# Antibody edits at the strand face of HypC

An arginine, long and positively charged, projects from a strand of the hydrogenase expression/formation protein HypC from Pseudomonadota, beside a stretch of small, mostly nonpolar residues. The binder facing it is an antibody Fv. All structures here are modeled, and every verdict on binding is a prediction drawn from them, not a measurement.

Target sequence: MCLAVPSQVVAVGEGTAVVEAFGRRREVSLLLLDAPVVPGDYVLVQAGGFAYEKVEPKRAREALAEIEALLGEGGEAPDGAVGW

Starting Fv: VH: QVQLTESGPGLVAPSQSLSITCTVSGFSLTLYNVHWVRQPPGKGLEWLVVIRFNGNKDYNSALKSRLSISKDNSKSQVFLKMNSLQTDDTAMYYCARDSYLDYWGQGTTLTVSS VL: DIELTQSPATLSVTPGDSVSLSCRASQSIDDKLHWYQQKSHESPRLLIKYADMSVSGIPSRFSGSGSGTDFTLSINSVETEDFGMYFCQQGYSYPWTFGGGTKLEIK

Predicted structure:
Amino acid sequence: MCLAVPSQVVAVGEGTAVVEAFGRRREVSLLLLDAPVVPGDYVLVQAGGFAYEKVEPKRAREALAEIEALLGEGGEAPDGAVGW
Amino acid sequence: QVQLTESGPGLVAPSQSLSITCTVSGFSLTLYNVHWVRQPPGKGLEWLVVIRFNGNKDYNSALKSRLSISKDNSKSQVFLKMNSLQTDDTAMYYCARDSYLDYWGQGTTLTVSS
Amino acid sequence: DIELTQSPATLSVTPGDSVSLSCRASQSIDDKLHWYQQKSHESPRLLIKYADMSVSGIPSRFSGSGSGTDFTLSINSVETEDFGMYFCQQGYSYPWTFGGGTKLEIK
Repeated sequence: MCLAVPSQVVAVGEGTAVVEAFGRRREVSLLLLDAPVVPGDYVLVQAGGFAYEKVEPKRAREALAEIEALLGEGGEAPDGAVGW
Repeated sequence: QVQLTESGPGLVAPSQSLSITCTVSGFSLTLYNVHWVRQPPGKGLEWLVVIRFNGNKDYNSALKSRLSISKDNSKSQVFLKMNSLQTDDTAMYYCARDSYLDYWGQGTTLTVSS
Repeated sequence: DIELTQSPATLSVTPGDSVSLSCRASQSIDDKLHWYQQKSHESPRLLIKYADMSVSGIPSRFSGSGSGTDFTLSINSVETEDFGMYFCQQGYSYPWTFGGGTKLEIK
């Protein structure tokens, strides 16, 4: 079971965005998204650095809170990767 | 440690140009936007311009004809120019980073006076 | 341009009181509202981002709420270091704009 970690969009470029999860930033491609993004939106990012799905902000924050609680029990902060 | 530091001329005559530099450390200009914001003495804050991580720019529309912005990613510097200064351009000028302005410089004072 | 109206203009309180500061936008800005504190002779300091998200290093007595057009900054049990100016700022569309500010002062 893979745990998807939402990343917050912090800046938008042309066909790219900078996203942040757990204090780590990366530039990602928006090529796989059909919908526009703005700063503050949340997205899921797949391997290779492609955003592929927008996540509703309330759901994203709930998921991040759940992940943070699990990591507080002895885990390391992920950088947006899913465990495969 | 994240720092932003503004440097500028201090005193300038009307009709001349302002050039100020924001020198940043502790982060990359390729991953962060940088904004300029000014504050006249005893007054509120006015957003001027942004240069984004990718070099794209957006301007305060009332000031766009007088403003230009550029950056040098390798030197960690952002440059602001404002032409045709008037006395009401007297203000503290700040640079600040990101889409929610999480770090601000200490500001540099510009006085426009004859 | 999107106008932000802050109220009240001045709020006089005793340390230990809990207070709420209001910011209203002239159109919906979703959650793209940020709150700043500015003390005399200092640069602004980010308190809350995206309406209700905490910022590292900011005391937990500061919290934000709202979406759309009506936003609130709450301070539970005001401390003496909290007195100063508070500004809201919209990051929804350029040009970005700030509210006129609320002065929090000792009664």

Numbering runs sequentially along each chain, not by an antibody scheme. Initially, the heavy chain meets target Arg25 and the stretch from Val10 to Val18, while the light chain meets target Gln8, Pro39, Gly40 and Arg61. Each round is compared with the working design, the best so far.

## The light-chain edge and the Ala11–Val18 patch

Round 1 makes light-chain Lys32Ser in CDR-L1, and the calculation disfavors it. The lysine only grazes target Val38, Pro39 and Asp41, yet the serine variant cannot be placed reliably. Losing a positive charge near Asp41 may matter.

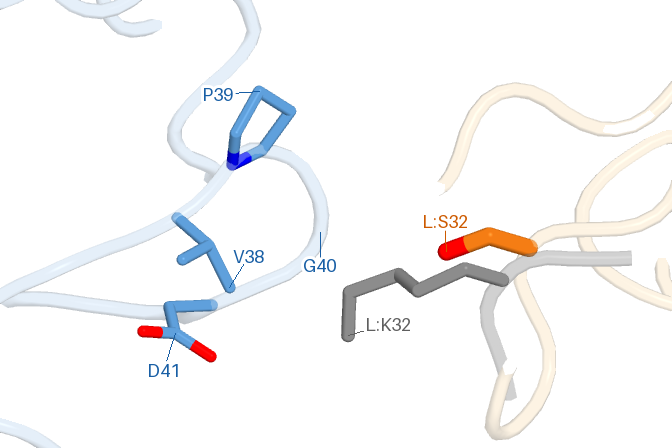
Light-chain Lys32Ser beside target Val38, Pro39 and Asp41, with the old side chain gray, the new one orange and target residues blue. In every panel, a dashed line is a polar contact in that particular model; the text counts only contacts that most of the models share.

Heavy-chain Phe53Trp, in round 2, is expected to give a weaker binder. This CDR-H2 phenylalanine lies against target Ala11, Val12, Gly13, Val18 and Glu27. With tryptophan the model finds no dependable arrangement, perhaps because the double ring is too bulky.

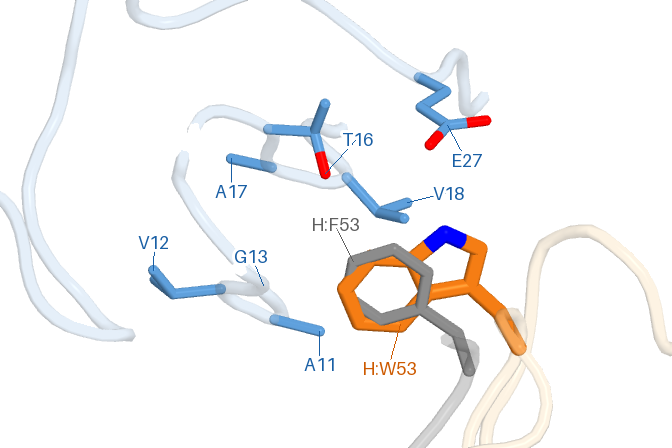
Heavy-chain Phe53Trp among target Ala11, Val12, Gly13, Val18 and Glu27.

Round 3 brings light-chain Met53Glu, which the calculation favors. The CDR-L2 methionine merely rests on target Gln8. Glutamate hydrogen-bonds to Gln8 and Tyr42 and forms a salt bridge with Arg61, so a carboxylate appears to suit this polar corner. The edit joins the working design.

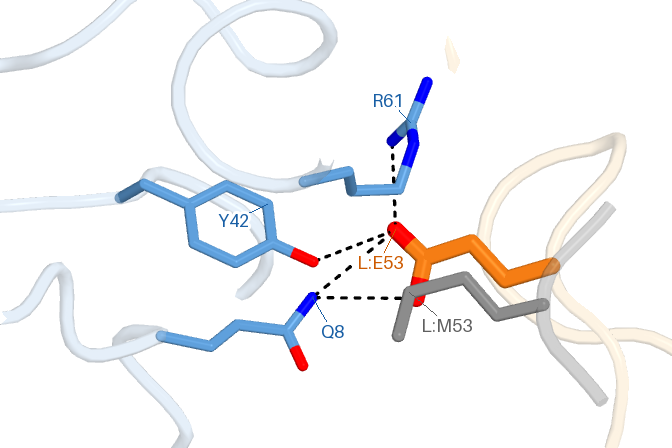
Light-chain Met53Glu with target Gln8, Tyr42 and Arg61.

With heavy-chain Phe53Tyr, round 4 is expected to yield a stronger binder. The ring keeps its packing, and the residue gains hydrogen bonds to target Thr16 and the backbone of Gly13, Thr16 and Ala17. The added hydroxyl probably anchors a ring that already fits. Tyrosine is carried forward.

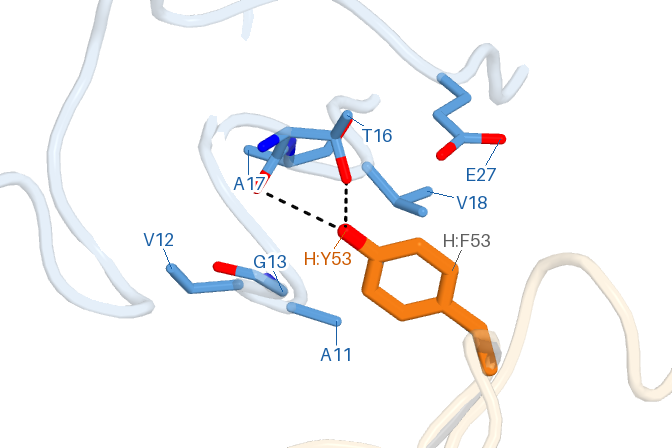
Heavy-chain Phe53Tyr with target Gly13, Thr16, Ala17 and Val18.

## The heavy-chain loops from Val10 to Arg25

Round 5 combines heavy-chain Tyr32Phe/Tyr53Trp/Asp98Gly and is strongly disfavored by the calculation. The edits remove the Tyr32 hydroxyl and Asp98 carboxylate that engage target Arg25, along with the Tyr53 hydroxyl. No trustworthy complex emerges. Tryptophan also fared poorly alone, but the blame here cannot be apportioned.

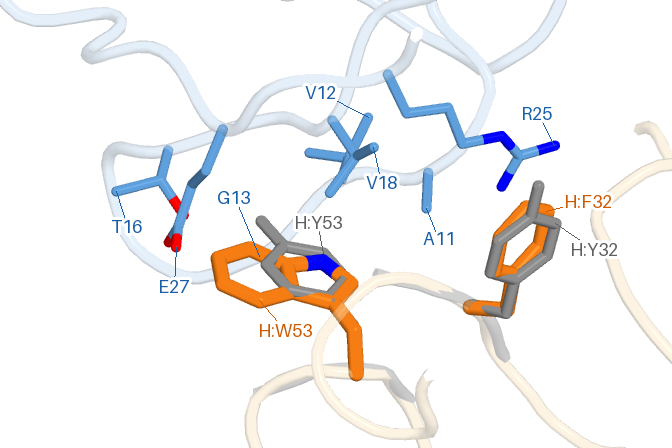
Heavy-chain Tyr53Trp and Tyr32Phe, laid onto the earlier design's pose, near target Gly13, Thr16, Val18 and Arg25.

Heavy-chain Ser99Leu follows in round 6, and a much weaker binder is expected. This CDR-H3 serine hydrogen-bonds to the backbone of target Val10 and touches Pro39. Leucine packs against both but cannot make that bond with its side chain, suggesting that a small polar group is worth more here than nonpolar bulk.

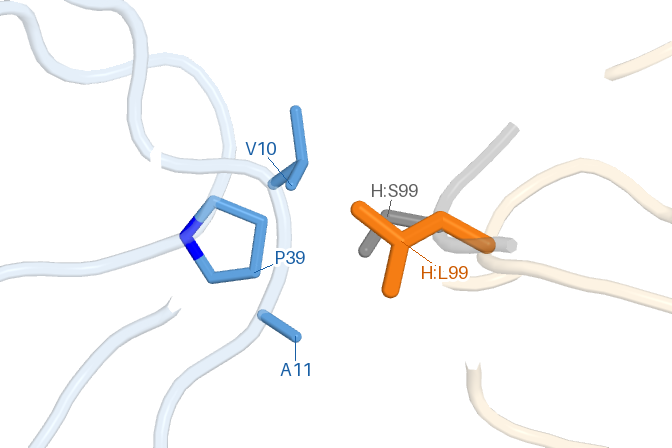
Heavy-chain Ser99Leu beside target Val10 and Pro39.

Round 7, heavy-chain Tyr32Val in CDR-H1, is favored by the calculation. Tyrosine packs against and hydrogen-bonds to target Arg25, whereas valine hardly reaches it. Elsewhere, light-chain Lys32 gains a hydrogen bond to the backbone of target Pro39 and light-chain Lys49 gains one to Gln8, although heavy-chain Arg97 now brings a like charge near Arg25. The local contacts do not explain the gain, but the smaller residue may let the Fv settle differently. Valine stays.

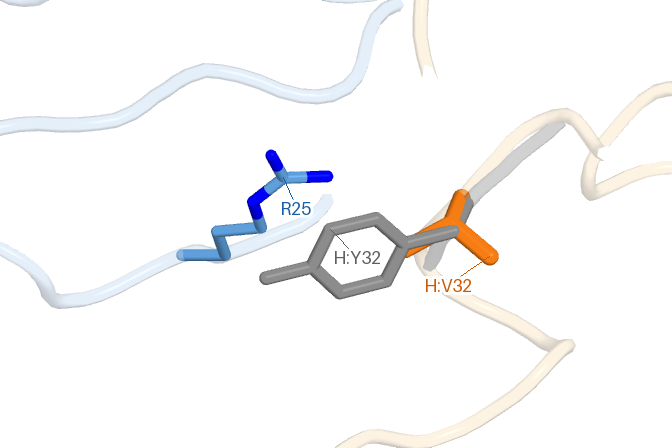
Heavy-chain Tyr32Val next to target Arg25.

## CDR-H2 at the Gly13 loop

In round 8, heavy-chain Asn54Asp leaves the prediction essentially unchanged. Both side chains only skim target Gly13 and Glu14, so the charge probably has little to act on. The working design keeps asparagine.

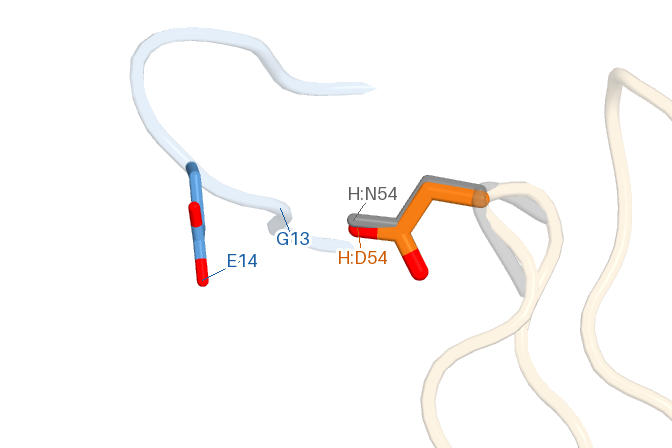
Heavy-chain Asn54Asp near target Gly13 and Glu14.

Round 9 tries heavy-chain Tyr53Asp, which the calculation heavily disfavors. The tyrosine covers the patch and bonds to target Gly13 and Thr16, while the aspartate variant has no reliable placement. A short, charged side chain likely suits neither the nonpolar surface nor nearby target Glu27.

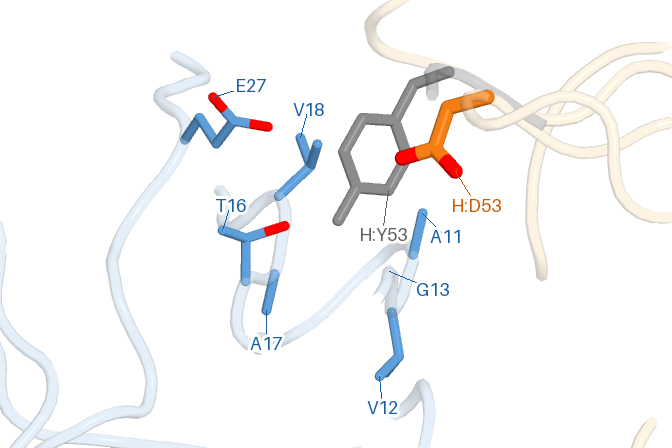
Heavy-chain Tyr53Asp with target Gly13, Thr16, Val18 and Glu27.

Heavy-chain Tyr53Glu, in round 10, is expected to be a far weaker binder. Again the model cannot position the Fv with confidence. Extra reach apparently does not make a carboxylate a substitute for the ring.

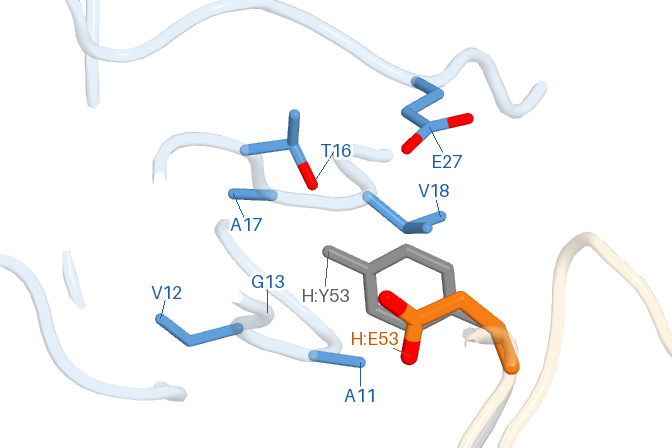
Heavy-chain Tyr53Glu, laid onto the earlier design's pose, with target Gly13, Thr16, Val18 and Glu27.

## Tyrosines facing Pro39 and Arg25

Light-chain Tyr50Gln is the edit in round 11, and it is disfavored by the calculation. The CDR-L2 tyrosine lies across target Gln8, Pro39 and Gly40 and hydrogen-bonds to the Gly40 backbone. Glutamine retains only packing on Gly40, so polarity alone seems insufficient.

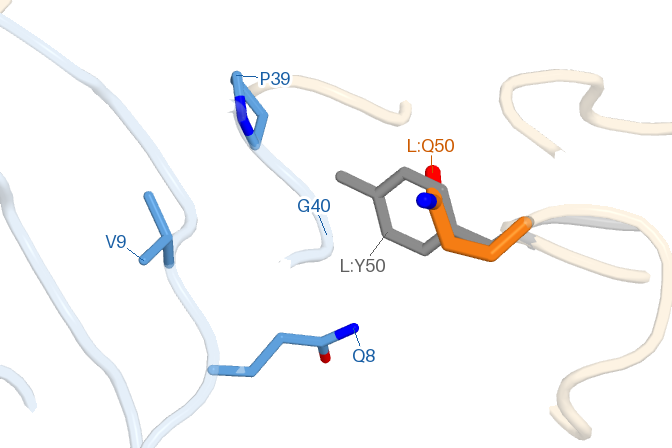
Light-chain Tyr50Gln against target Gln8, Pro39 and Gly40.

Round 12 makes heavy-chain Tyr100Lys, and a weaker binder is expected. The CDR-H3 tyrosine by now only brushes target Val10, Glu20 and Arg25. Lysine puts a positive charge near Arg25, and light-chain hydrogen bonds to Gln8 and Pro39 disappear. Heavy-chain Arg52 gains a bond to the target Val12 backbone and light-chain Lys32 a salt bridge with Asp41, but these apparently fail to offset the repulsion and the lost bonds.

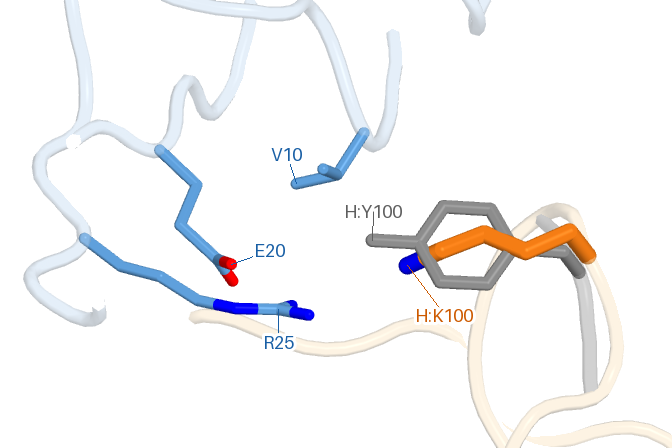
Heavy-chain Tyr100Lys near target Val10, Glu20 and Arg25.

Light-chain Tyr50Ala, in round 13, is also disfavored by the calculation. Alanine makes no lasting target contact, and light-chain Lys32, Lys49 and Glu53 lose their hydrogen bonds to target Pro39, Gln8 and Tyr42, respectively. The ring may help hold those neighbors against the target.

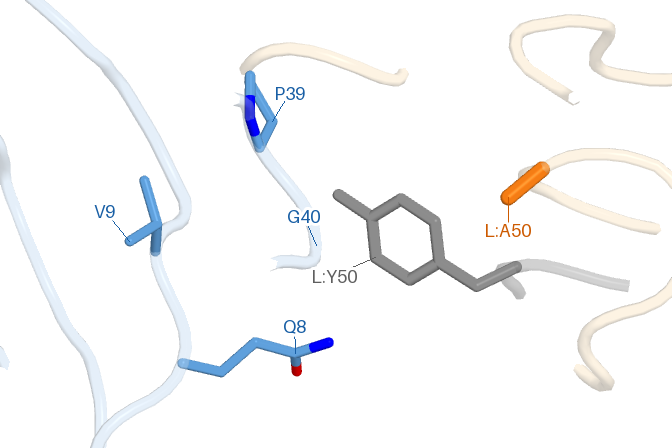
Light-chain Tyr50Ala facing target Gln8, Pro39 and Gly40.

## The Val18 and Arg25 surface

Round 14 introduces heavy-chain Tyr53Ile, expected to be a much weaker binder. Isoleucine still touches target Ala11, Val12 and Gly13, but loses Ala17, Val18, Glu27 and the tyrosine's hydrogen bonds. Heavy-chain Asp102 gains a salt bridge with target Arg25, while the heavy-chain Leu31 backbone bond to Arg25 and the light-chain Lys32 bond to Pro39 are lost. The branched side chain seems too short to span the patch.

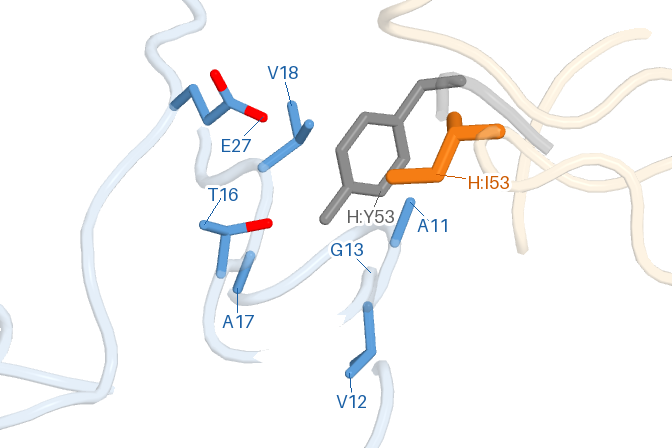
Heavy-chain Tyr53Ile with target Ala11, Val12, Gly13 and Val18.

Heavy-chain Val32Asp, in round 15, is disfavored by the calculation. Where valine scarcely meets target Arg25, aspartate forms a salt bridge, and heavy-chain Tyr100 and Asp102 also engage the arginine. However, heavy-chain Leu31 trades target Val18 for Glu27 and loses its backbone bond to Arg25, and light-chain Lys32 releases Pro39. As with tyrosine at this position, binding Arg25 directly may come at the expense of the wider fit.

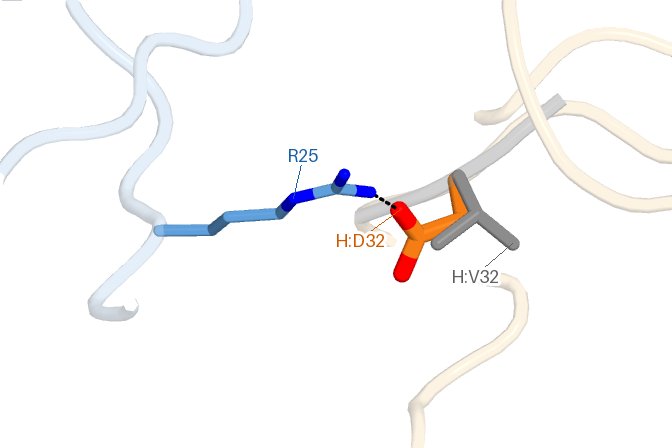
Heavy-chain Val32Asp beside target Arg25.

In round 16, heavy-chain Tyr53Leu is expected to give a far weaker binder. Without the ring's packing and hydrogen bonds, no convincing complex is found. Taken with isoleucine, this suggests the patch needs a flat shape as well as hydrophobicity.

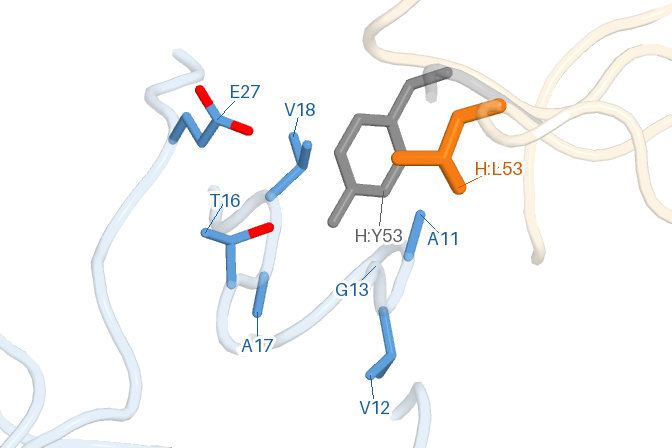
Heavy-chain Tyr53Leu among target Ala11, Gly13, Thr16 and Val18.

## The rims at Ala11 and Arg61

Round 17 joins heavy-chain Asn33Glu/Asn54Asp with light-chain Asp52Glu, and the calculation favors the set. Heavy-chain position 33 goes from grazing target Ala11 to packing on it, while position 54 still only skims Gly13 and Glu14. Light-chain Glu52 packs against and salt-bridges target Arg61, which the shorter aspartate was by then hardly reaching. Light-chain Lys32 loses its bond to Pro39. Asn54Asp alone made no real difference, so the glutamates are plausible contributors, but neither is isolated. All three edits are kept.

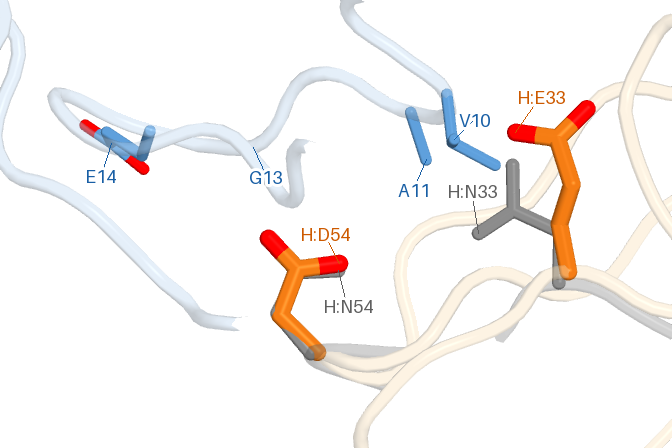
Heavy-chain Asn54Asp and Asn33Glu near target Ala11, Gly13 and Glu14.

## The resulting design

The best design overall carries heavy-chain Tyr32Val/Asn33Glu/Phe53Tyr/Asn54Asp and light-chain Asp52Glu/Met53Glu. It is expected to be a much stronger binder than the starting Fv, though confidence in its modeled interface is only moderate.

Final Fv: VH: QVQLTESGPGLVAPSQSLSITCTVSGFSLTLVEVHWVRQPPGKGLEWLVVIRYDGNKDYNSALKSRLSISKDNSKSQVFLKMNSLQTDDTAMYYCARDSYLDYWGQGTTLTVSS VL: DIELTQSPATLSVTPGDSVSLSCRASQSIDDKLHWYQQKSHESPRLLIKYAEESVSGIPSRFSGSGSGTDFTLSINSVETEDFGMYFCQQGYSYPWTFGGGTKLEIK

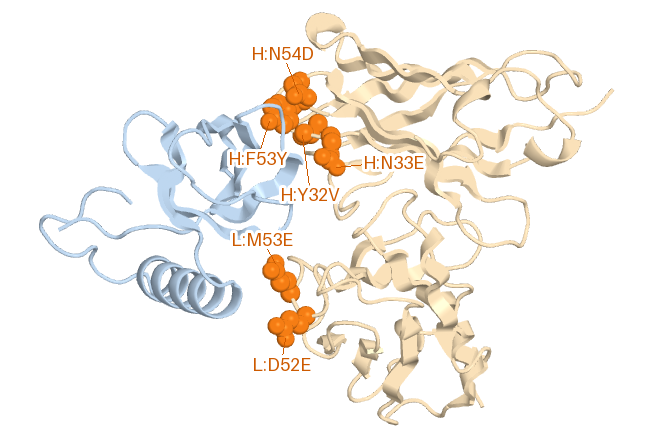
The whole final complex, with the target pale blue, the binder pale orange and side chains that differ from the start as orange spheres.

## What HypC asks of a binder

The predictions favor aromatic anchors on both chains. Tyrosine at heavy-chain 53 covers the target's Ala11–Val18 patch and bonds to Gly13 and Thr16. Phenylalanine is a lesser option, and tryptophan, branched aliphatics and acids are all disfavored. Tyrosine at light-chain 50 covers target Gln8, Pro39 and Gly40 as neither glutamine nor alanine can.

Between them, the calculation prefers a small hydrogen-bonding serine at heavy-chain 99 to leucine. Near target Arg61 it favors long acidic side chains, demonstrably at light-chain 53 and possibly at 52. It also prefers lysine to serine at light-chain 32, near target Asp41.

At target Arg25, the favored design keeps the heavy-chain Asp98 salt bridge and Leu31 backbone bond, with a small nonpolar valine at heavy-chain 32. The predictions argue against lysine at heavy-chain 100, and against extra salt bridges to the arginine that displace the surrounding contacts.